Engineer: A tyrosine sits on the strand where a 66-residue minibinder meets its target, a thioesterase from Gammaproteobacteria.

Target: MPKVQIELPDNFTFSTELDVLIQHINRANHLANEHLIALLNEARTRYCEALKTAGADIDFRQFINADLAVVYQSEAKYGERLCIQVHAQDFSRYGCDFVYRVTEIQSGRPVAIAKTAMLQFDYENQKLAPVDADFAANFQRL

Starting binder: MLDPPPNFMVVFEAAPGEDDDDNVKVSLYTDGKLQELSADELKQFREENKDSEEVNEIFKAYLDDN

Co-folded model of the target and the binder:
Amino acid sequence: MPKVQIELPDNFTFSTELDVLIQHINRANHLANEHLIALLNEARTRYCEALKTAGADIDFRQFINADLAVVYQSEAKYGERLCIQVHAQDFSRYGCDFVYRVTEIQSGRPVAIAKTAMLQFDYENQKLAPVDADFAANFQRL
Amino acid sequence: MLDPPPNFMVVFEAAPGEDDDDNVKVSLYTDGKLQELSADELKQFREENKDSEEVNEIFKAYLDDN
Repeated sequence: MPKVQIELPDNFTFSTELDVLIQHINRANHLANEHLIALLNEARTRYCEALKTAGADIDFRQFINADLAVVYQSEAKYGERLCIQVHAQDFSRYGCDFVYRVTEIQSGRPVAIAKTAMLQFDYENQKLAPVDADFAANFQRL
Repeated sequence: MLDPPPNFMVVFEAAPGEDDDDNVKVSLYTDGKLQELSADELKQFREENKDSEEVNEIFKAYLDDN
């Protein structure tokens, strides 16, 4: 049994497309793991920006992402275009999880799934801060 | 989104098609670089962060059997 298990939603409410560029490629001509993570970070940023544009009342500057779990499913190669879907789930006192599904657009080939915790942080007091009761509803705007 | 960056992100990586516990790599992601932690480095990192509720929850979720 793998220890890293990521439950995906039935439907993702956001997707974005990103190219695998030559600077992303390792010596084996595949997308390097650290660059896949950079693409996940870009997709997260786009998701947060889309939520703000849709009227979400969240100051994402007050959130940290201290973890990431990734299950690699196949290698991406130069010239491929990836679809990265993002969804917020598993809402809790301090925030939620963002889950990701990464696929190659032309074939639909699964590339990776991932999860990070989005936790509200009080920088003045250096501790986690509870989200308000309306936090989860903001994510229904997409 | 205008956040101060975290000093690090703890990354848990699993390979495709393998189901045993030895599959999971633990790395730190800092400034776009991914650096795998050895068993000794992981032990030291956990000791240095033992009072951090968020770090303890991360390891409880992905490594600890409890």

Analyst: That is target Y72. The binder's first strand pairs with the target backbone from A66 to Y72. All structures and outcomes here are computed, not measured. Each variant is compared with the reference, the best design so far.

Engineer: Binder loop residue D3 has no stable target contact. Is predicted binding gained or reduced with D3K?

Analyst: Gained, so this becomes the reference. The lysine only grazes target Q126, and binder A14 leaves target V4. The contacts don't explain the gain.

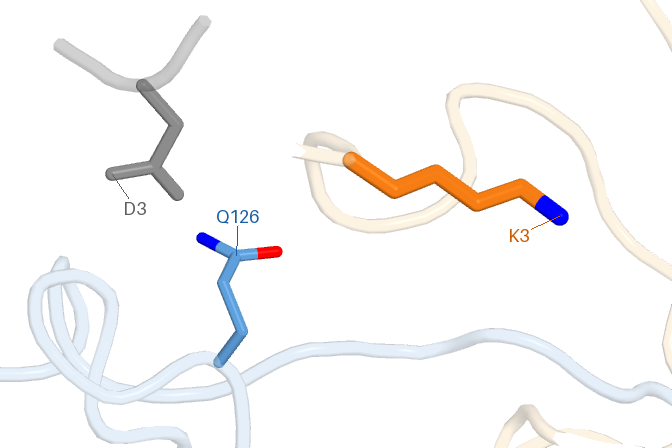
D3K, with the old side chain gray, the new one orange and target Q126 blue. Here and below, any dashes link polar atoms that lie close in one sampled model; the description keeps to bonds found in a majority of the models.

Engineer: In the binder's strands, F12 touches target P2 and A69, E13 hydrogen-bonds to target Y72, and L34 meets target N33 and I37. What is the expected outcome of F12V/E13I/L34M?

Analyst: Probably diminished binding. Valine keeps the backbone pairing but shifts to target V4, isoleucine touches Y72 without the hydrogen bond, and methionine moves to target E34. Losing the ring or the polar bond may matter.

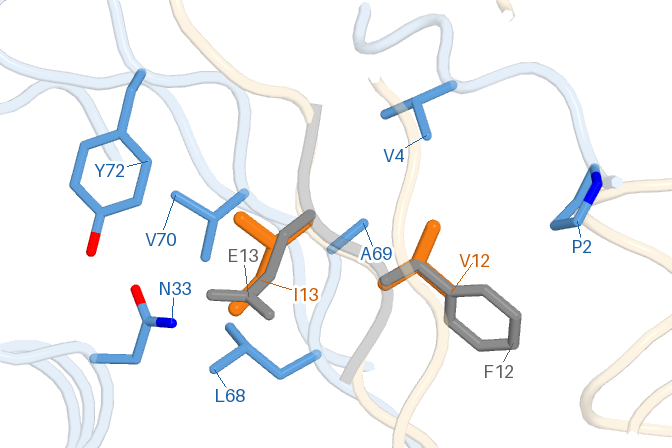
F12V/E13I with target P2, V4, A69 and Y72.

Engineer: Binder strand residue V11 rests against target I37 and L68, and loop residue L63 against target P2. Evaluate V11W/L63N: better, worse or equivalent?

Analyst: A worse binder, by prediction. Tryptophan keeps valine's partners and asparagine makes a backbone bond with target K3, but binder Y29 loses target E34 and I37. The large ring may crowd that patch.

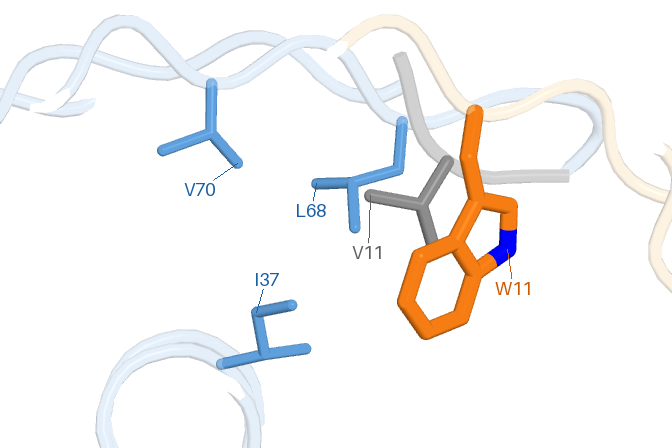
V11W with target I37, L68 and V70.

Engineer: Binder loop residues M1 and D19 make no lasting contact. Would dropping M1G/D19E mean missing a better binder?

Analyst: Yes, it is predicted to bind better, and both edits carry forward. Glycine stays free, while E19 lies against target V4 and pairs with its backbone. That added anchor plausibly helps, though neither edit is isolated.

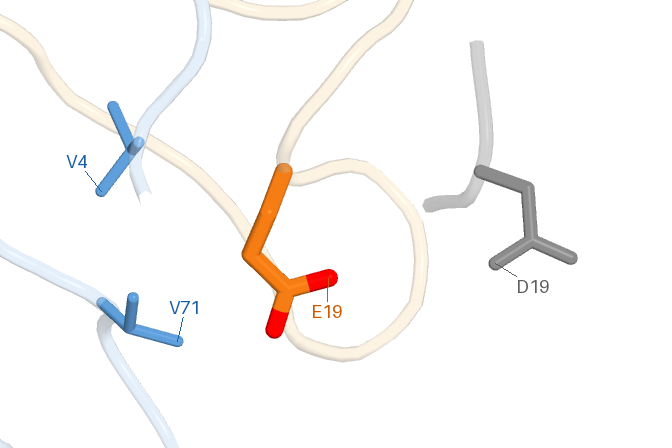
D19E with target V4 and V71.

Engineer: Binder M9, on the first strand, touches target A66 and L68. Is the M9H version better than the reference?

Analyst: No, it's predicted to be far poorer. Histidine trades that packing for a hydrogen bond to the backbone of target N65. A rigid ring probably fits here less well than a flexible chain.

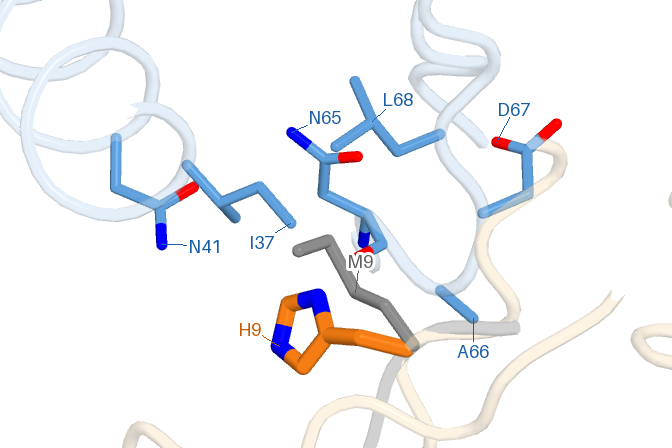
M9H with target N65, A66 and L68.

Engineer: Binder K3 brushes target Y123 and Q126, while Y62, on the second helix, hydrogen-bonds to target D67. Characterise the outcome of K3Y/Y62F.

Analyst: Impaired binding is predicted. The new tyrosine reaches target T45, C48 and F60. Phenylalanine still touches target D67 and A69 but has no hydroxyl to offer the carboxylate, a loss that may outweigh the added packing.

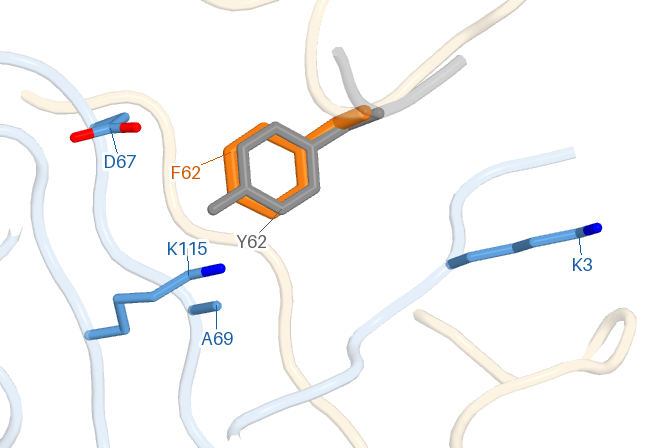
Y62F with target K3, D67 and A69.

Engineer: Binder K3 has only those glancing contacts, and strand residue V10 pairs with the backbone of target A66 and L68. Is binding gained or reduced with K3R/V10Y?

Analyst: Greatly reduced, in the prediction. Arginine finds no steady partner. Tyrosine keeps the pairing, but binder D22 and V24 lose target M1 and P2. Its bulk may displace the target's N-terminus, though either edit could be responsible.

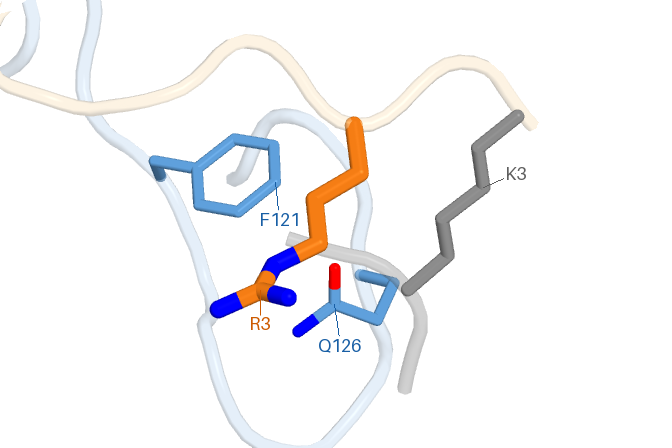
K3R with target F121 and Q126.

Engineer: Binder K3 is still loosely engaged, and L63 touches target P2. What is the expected outcome of K3P/L63F?

Analyst: Probably improved binding, making this the reference. Proline settles against target C48 and F60, and phenylalanine covers target M1 and P2. Binder L2, P4 and P6 also engage target E49, R44 and N41, respectively. Proline may stiffen the loop along that helix, though the phenylalanine could contribute too.

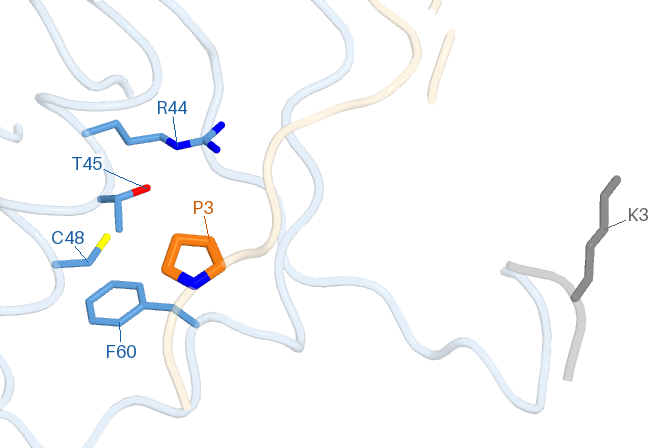
K3P with target R44, T45, C48 and F60.

Engineer: Binder V11 sits against target I37 and L68, and helix residue E57 against target Y94, L119 and L128. Is V11M/E57K better, worse or equivalent?

Analyst: Much worse, as modelled. Methionine adds target V70, lysine retains only L119, and binder P4 and P6 lose target R44. Extra length in the strand or the reversed charge could be unsettling the fit.

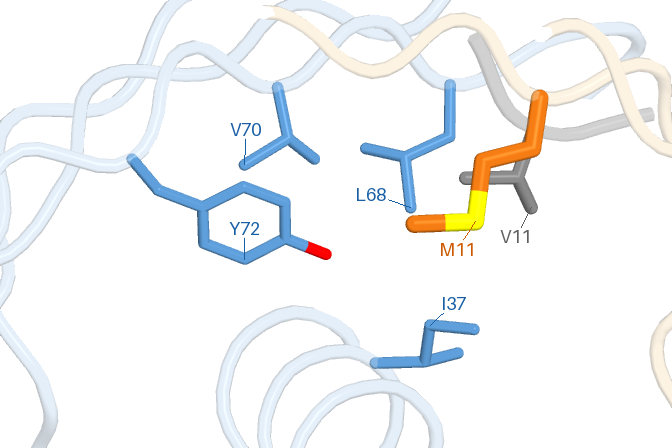
V11M with target I37, L68 and V70.

Engineer: Binder F12 touches target P2 and pairs with target L68 and V70. I'm tempted to drop F12Y. Would I miss a better binder?

Analyst: No, drop it; predicted binding declines sharply. Tyrosine adds target V4 and A69, yet binder L2 and P3 lose target E49, C48 and F60. The hydroxyl may be costly to bury among nonpolar groups.

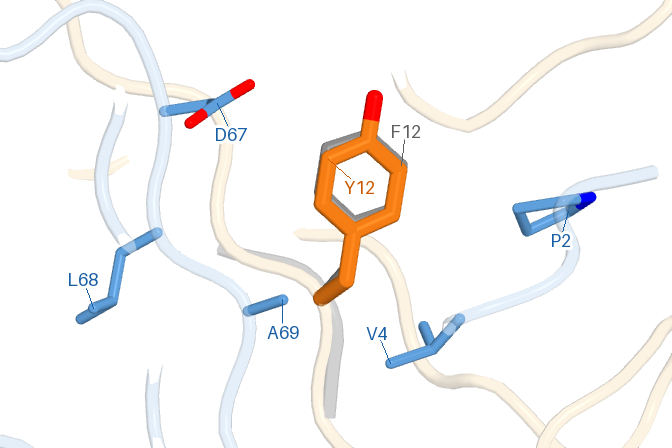
F12Y with target P2, V4 and A69.

Engineer: Binder G1 makes a backbone bond with target F60. In the binder's second helix, I58 touches target A66 and D67, and Y62 hydrogen-bonds to that aspartate. Does G1N/I58M/Y62R beat the reference?

Analyst: No, it's computed to be poorer. Asparagine merely skims target R61, while methionine adds target L119. Arginine gives up D67 and sits near target K115, so repulsion and lost hydrogen bonds are plausible causes.

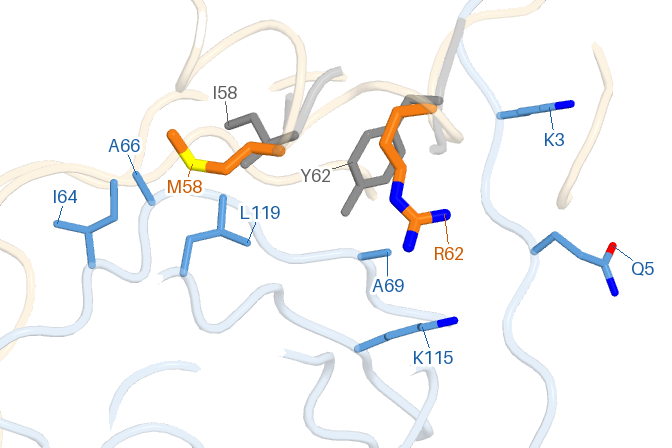
I58M/Y62R with target A66, K115 and L119.

Engineer: In the binder's loops, L2 contacts target C48 and E49, and D21 grazes target M1 and P2. How would you characterise L2I/D21M?

Analyst: Impaired binding is expected. Methionine reaches target V4, Q5 and V71, but isoleucine only brushes target R61, and binder P4 and P6 lose their hold on the target helix. Loosening that loop may cost more than methionine adds.

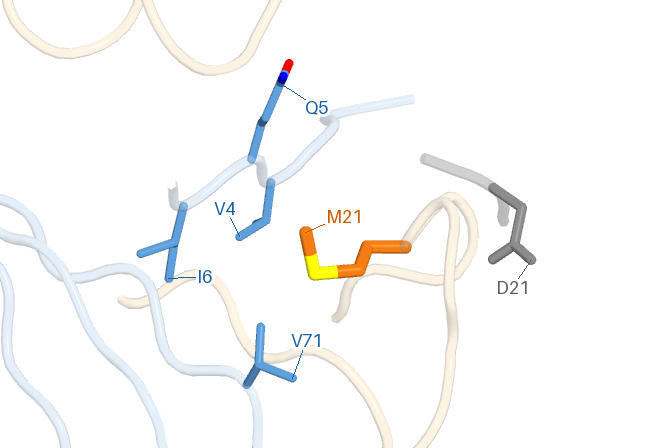
D21M with target V4, Q5 and V71.

Engineer: Binder G1 bonds to target F60, F12 touches target P2, and E13 bonds to target Y72. Is binding gained or reduced with G1V/F12M/E13V?

Analyst: Predicted binding is reduced considerably. Methionine keeps the strand pairing and adds target V4 and A69, but the bonds to F60 and Y72 disappear. Those losses may contribute, though the edits can't be separated.

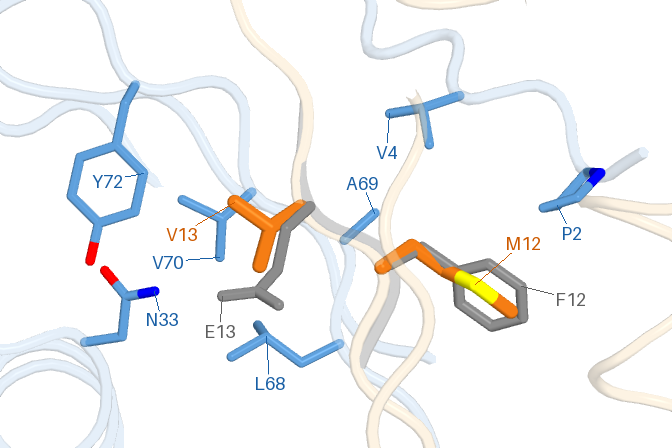
F12M/E13V with target P2, V4, A69 and Y72.

Engineer: Binder D21 hardly meets the target, while helix residue E53 touches target L128 and bonds to its backbone. What is expected of D21S/E53P?

Analyst: Probably unchanged binding, so the reference stays. Serine remains peripheral, and proline loses the bond and only skims L128. That hydrogen bond seems to add little.

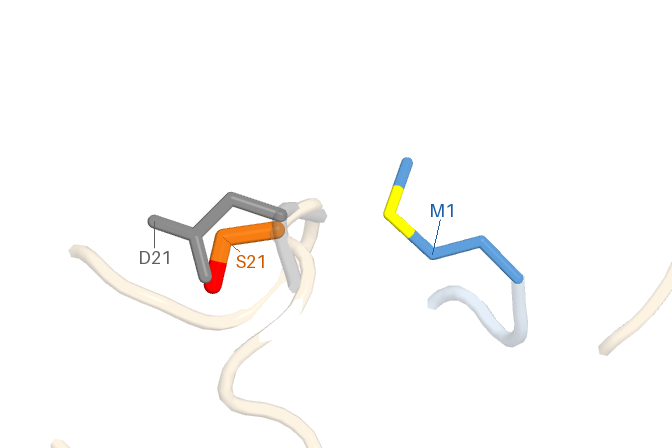
D21S with target M1.

Engineer: Binder G1 bonds to target F60, L2 touches target C48 and E49, and V10 pairs with target A66 and L68. Evaluate G1Q/L2F/V10L: better, worse or equivalent?

Analyst: A better binder, by prediction, and the new reference. Glutamine lies along target K52 and D59, hydrogen-bonding to D59 and the F60 backbone. Phenylalanine covers target T45 and E49, leucine preserves the pairing, and binder P3 shifts to target F63 and M118. A better seated N-terminus is a likely reason, with no single edit isolated.

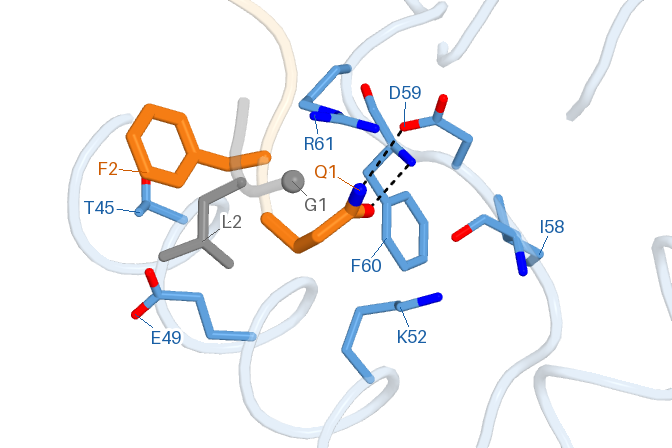
G1Q/L2F with target T45, E49, K52, D59 and F60.

Engineer: Binder M9 now touches target A66. Would leaving out M9Q mean missing a better binder?

Analyst: No, it is predicted to bind about the same, so methionine stays. Glutamine keeps A66 and hydrogen-bonds to target N41 and the backbone of target D67. Unlike histidine, it is flexible, and its bonds may just repay the cost of burying an amide.

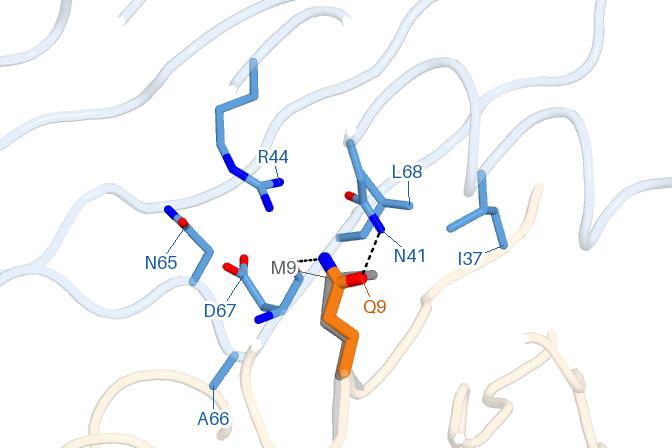
M9Q with target N41, A66 and D67.

Engineer: In the binder's loops, P16 touches target V71 and Q73, and G32 grazes target E34. Binder helix residue E54 meets target I64 and F121. Is P16W/G32Y/E54Y better than the reference?

Analyst: No, it's modelled as poorer. Tryptophan adds a backbone bond with target Y72, Y32 reaches target A38, and Y54 spreads onto target A66, L119 and L128. However, binder Q1 loses target K52 and D59, so accommodating the rings may disturb the fit elsewhere.

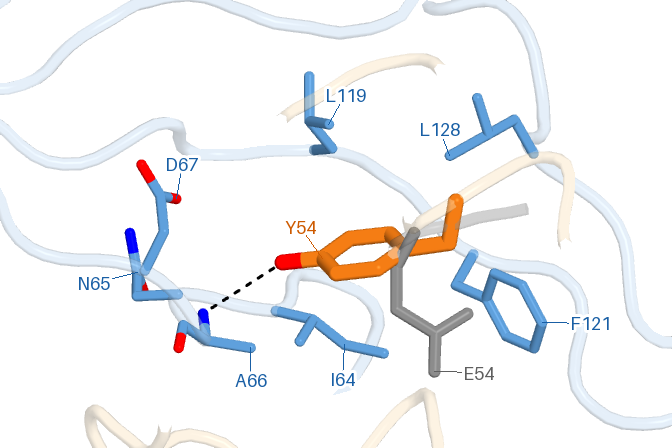
E54Y with target I64, A66, L119, F121 and L128.

Engineer: With binder G32 again near target E34, and E54 against target I64 and F121, characterise G32E/E54R.

Analyst: Severely impaired binding is predicted. Glutamate brushes target E34, H35 and A38, arginine keeps only I64, and binder Q1 loses its bond to target F60. An acid beside E34 or the lost F121 contact might be responsible.

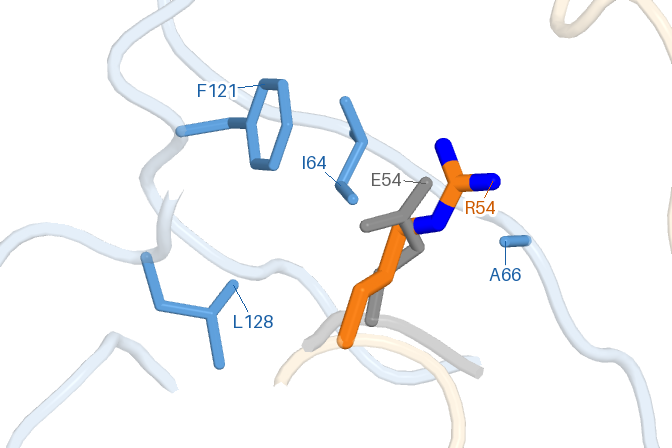
E54R with target I64 and F121.

Engineer: Binder F2 rests on target T45 and E49, and G32 skims target E34. Is binding gained or reduced with F2Y/G32P?

Analyst: Greatly reduced, as computed. Tyrosine moves against target C48, F60 and R61 and hydrogen-bonds to target K52, while binder Q1 loses K52 and target D59. Proline still only skims E34. Tyrosine may compete with Q1, or proline may strain a turn suited to glycine.

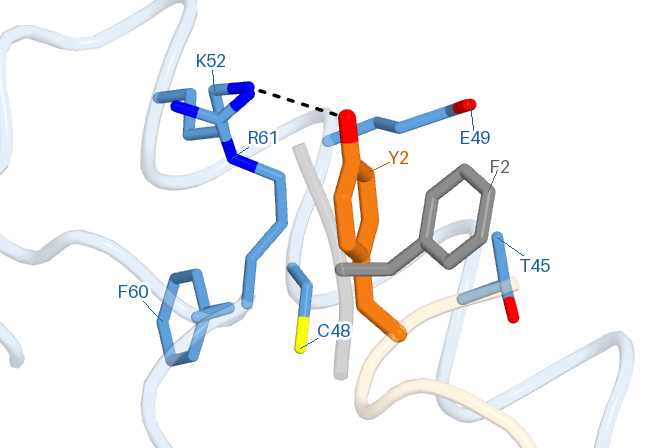
F2Y with target T45, E49, K52 and F60.

Engineer: Which design ranks best overall?

Analyst: The G1Q/L2F/V10L variant, with its inherited edits: QFPPPPNFMLVFEAAPGEEDDDNVKVSLYTDGKLQELSADELKQFREENKDSEEVNEIFKAYFDDN

Relative to the start it carries M1Q/L2F/D3P/V10L/D19E/L63F. It is predicted to bind far better, with a confidently modelled interface.

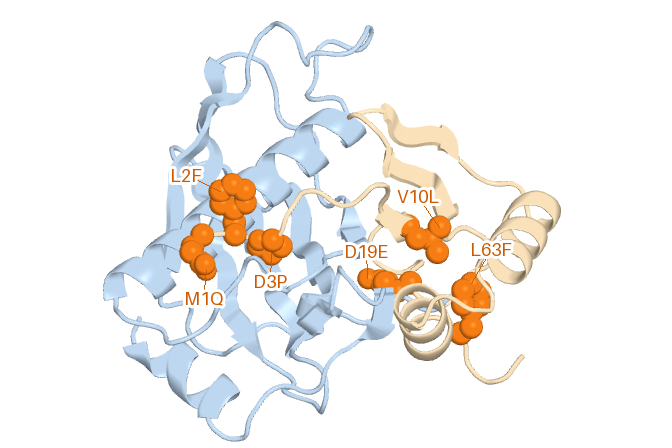
The final complex, with the target pale blue, the binder pale orange and side chains that differ from the start as orange spheres.

Engineer: What does this target want from a binder?

Analyst: The predictions favor a strand whose positions 10, 12 and 14 pair with the target backbone from A66 to Y72. Along it, they favor flexible methionine or glutamine at 9, aliphatic residues at 10 and 11, phenylalanine at 12, and glutamate at 13 to bond with target Y72.

On one flank, the favored binder has polar Q1 at target D59, aromatic F2 on the target helix, and P3 against nonpolar side chains. On the other, binder E19, Y62 and F63 hold the target's N-terminus, with Y62 also bonding to target D67. Most of these preferences come from combined edits, so individual contributions are uncertain.

The clearest things to avoid are histidine at binder position 9 and tyrosine at 12. Variants with a ring at 10, larger residues at 11, replacements for G32, or positive charges at 54, 57 or 62 also rank lower. Added local contacts often fail to improve predicted binding when the binder's N-terminal loop loses its own.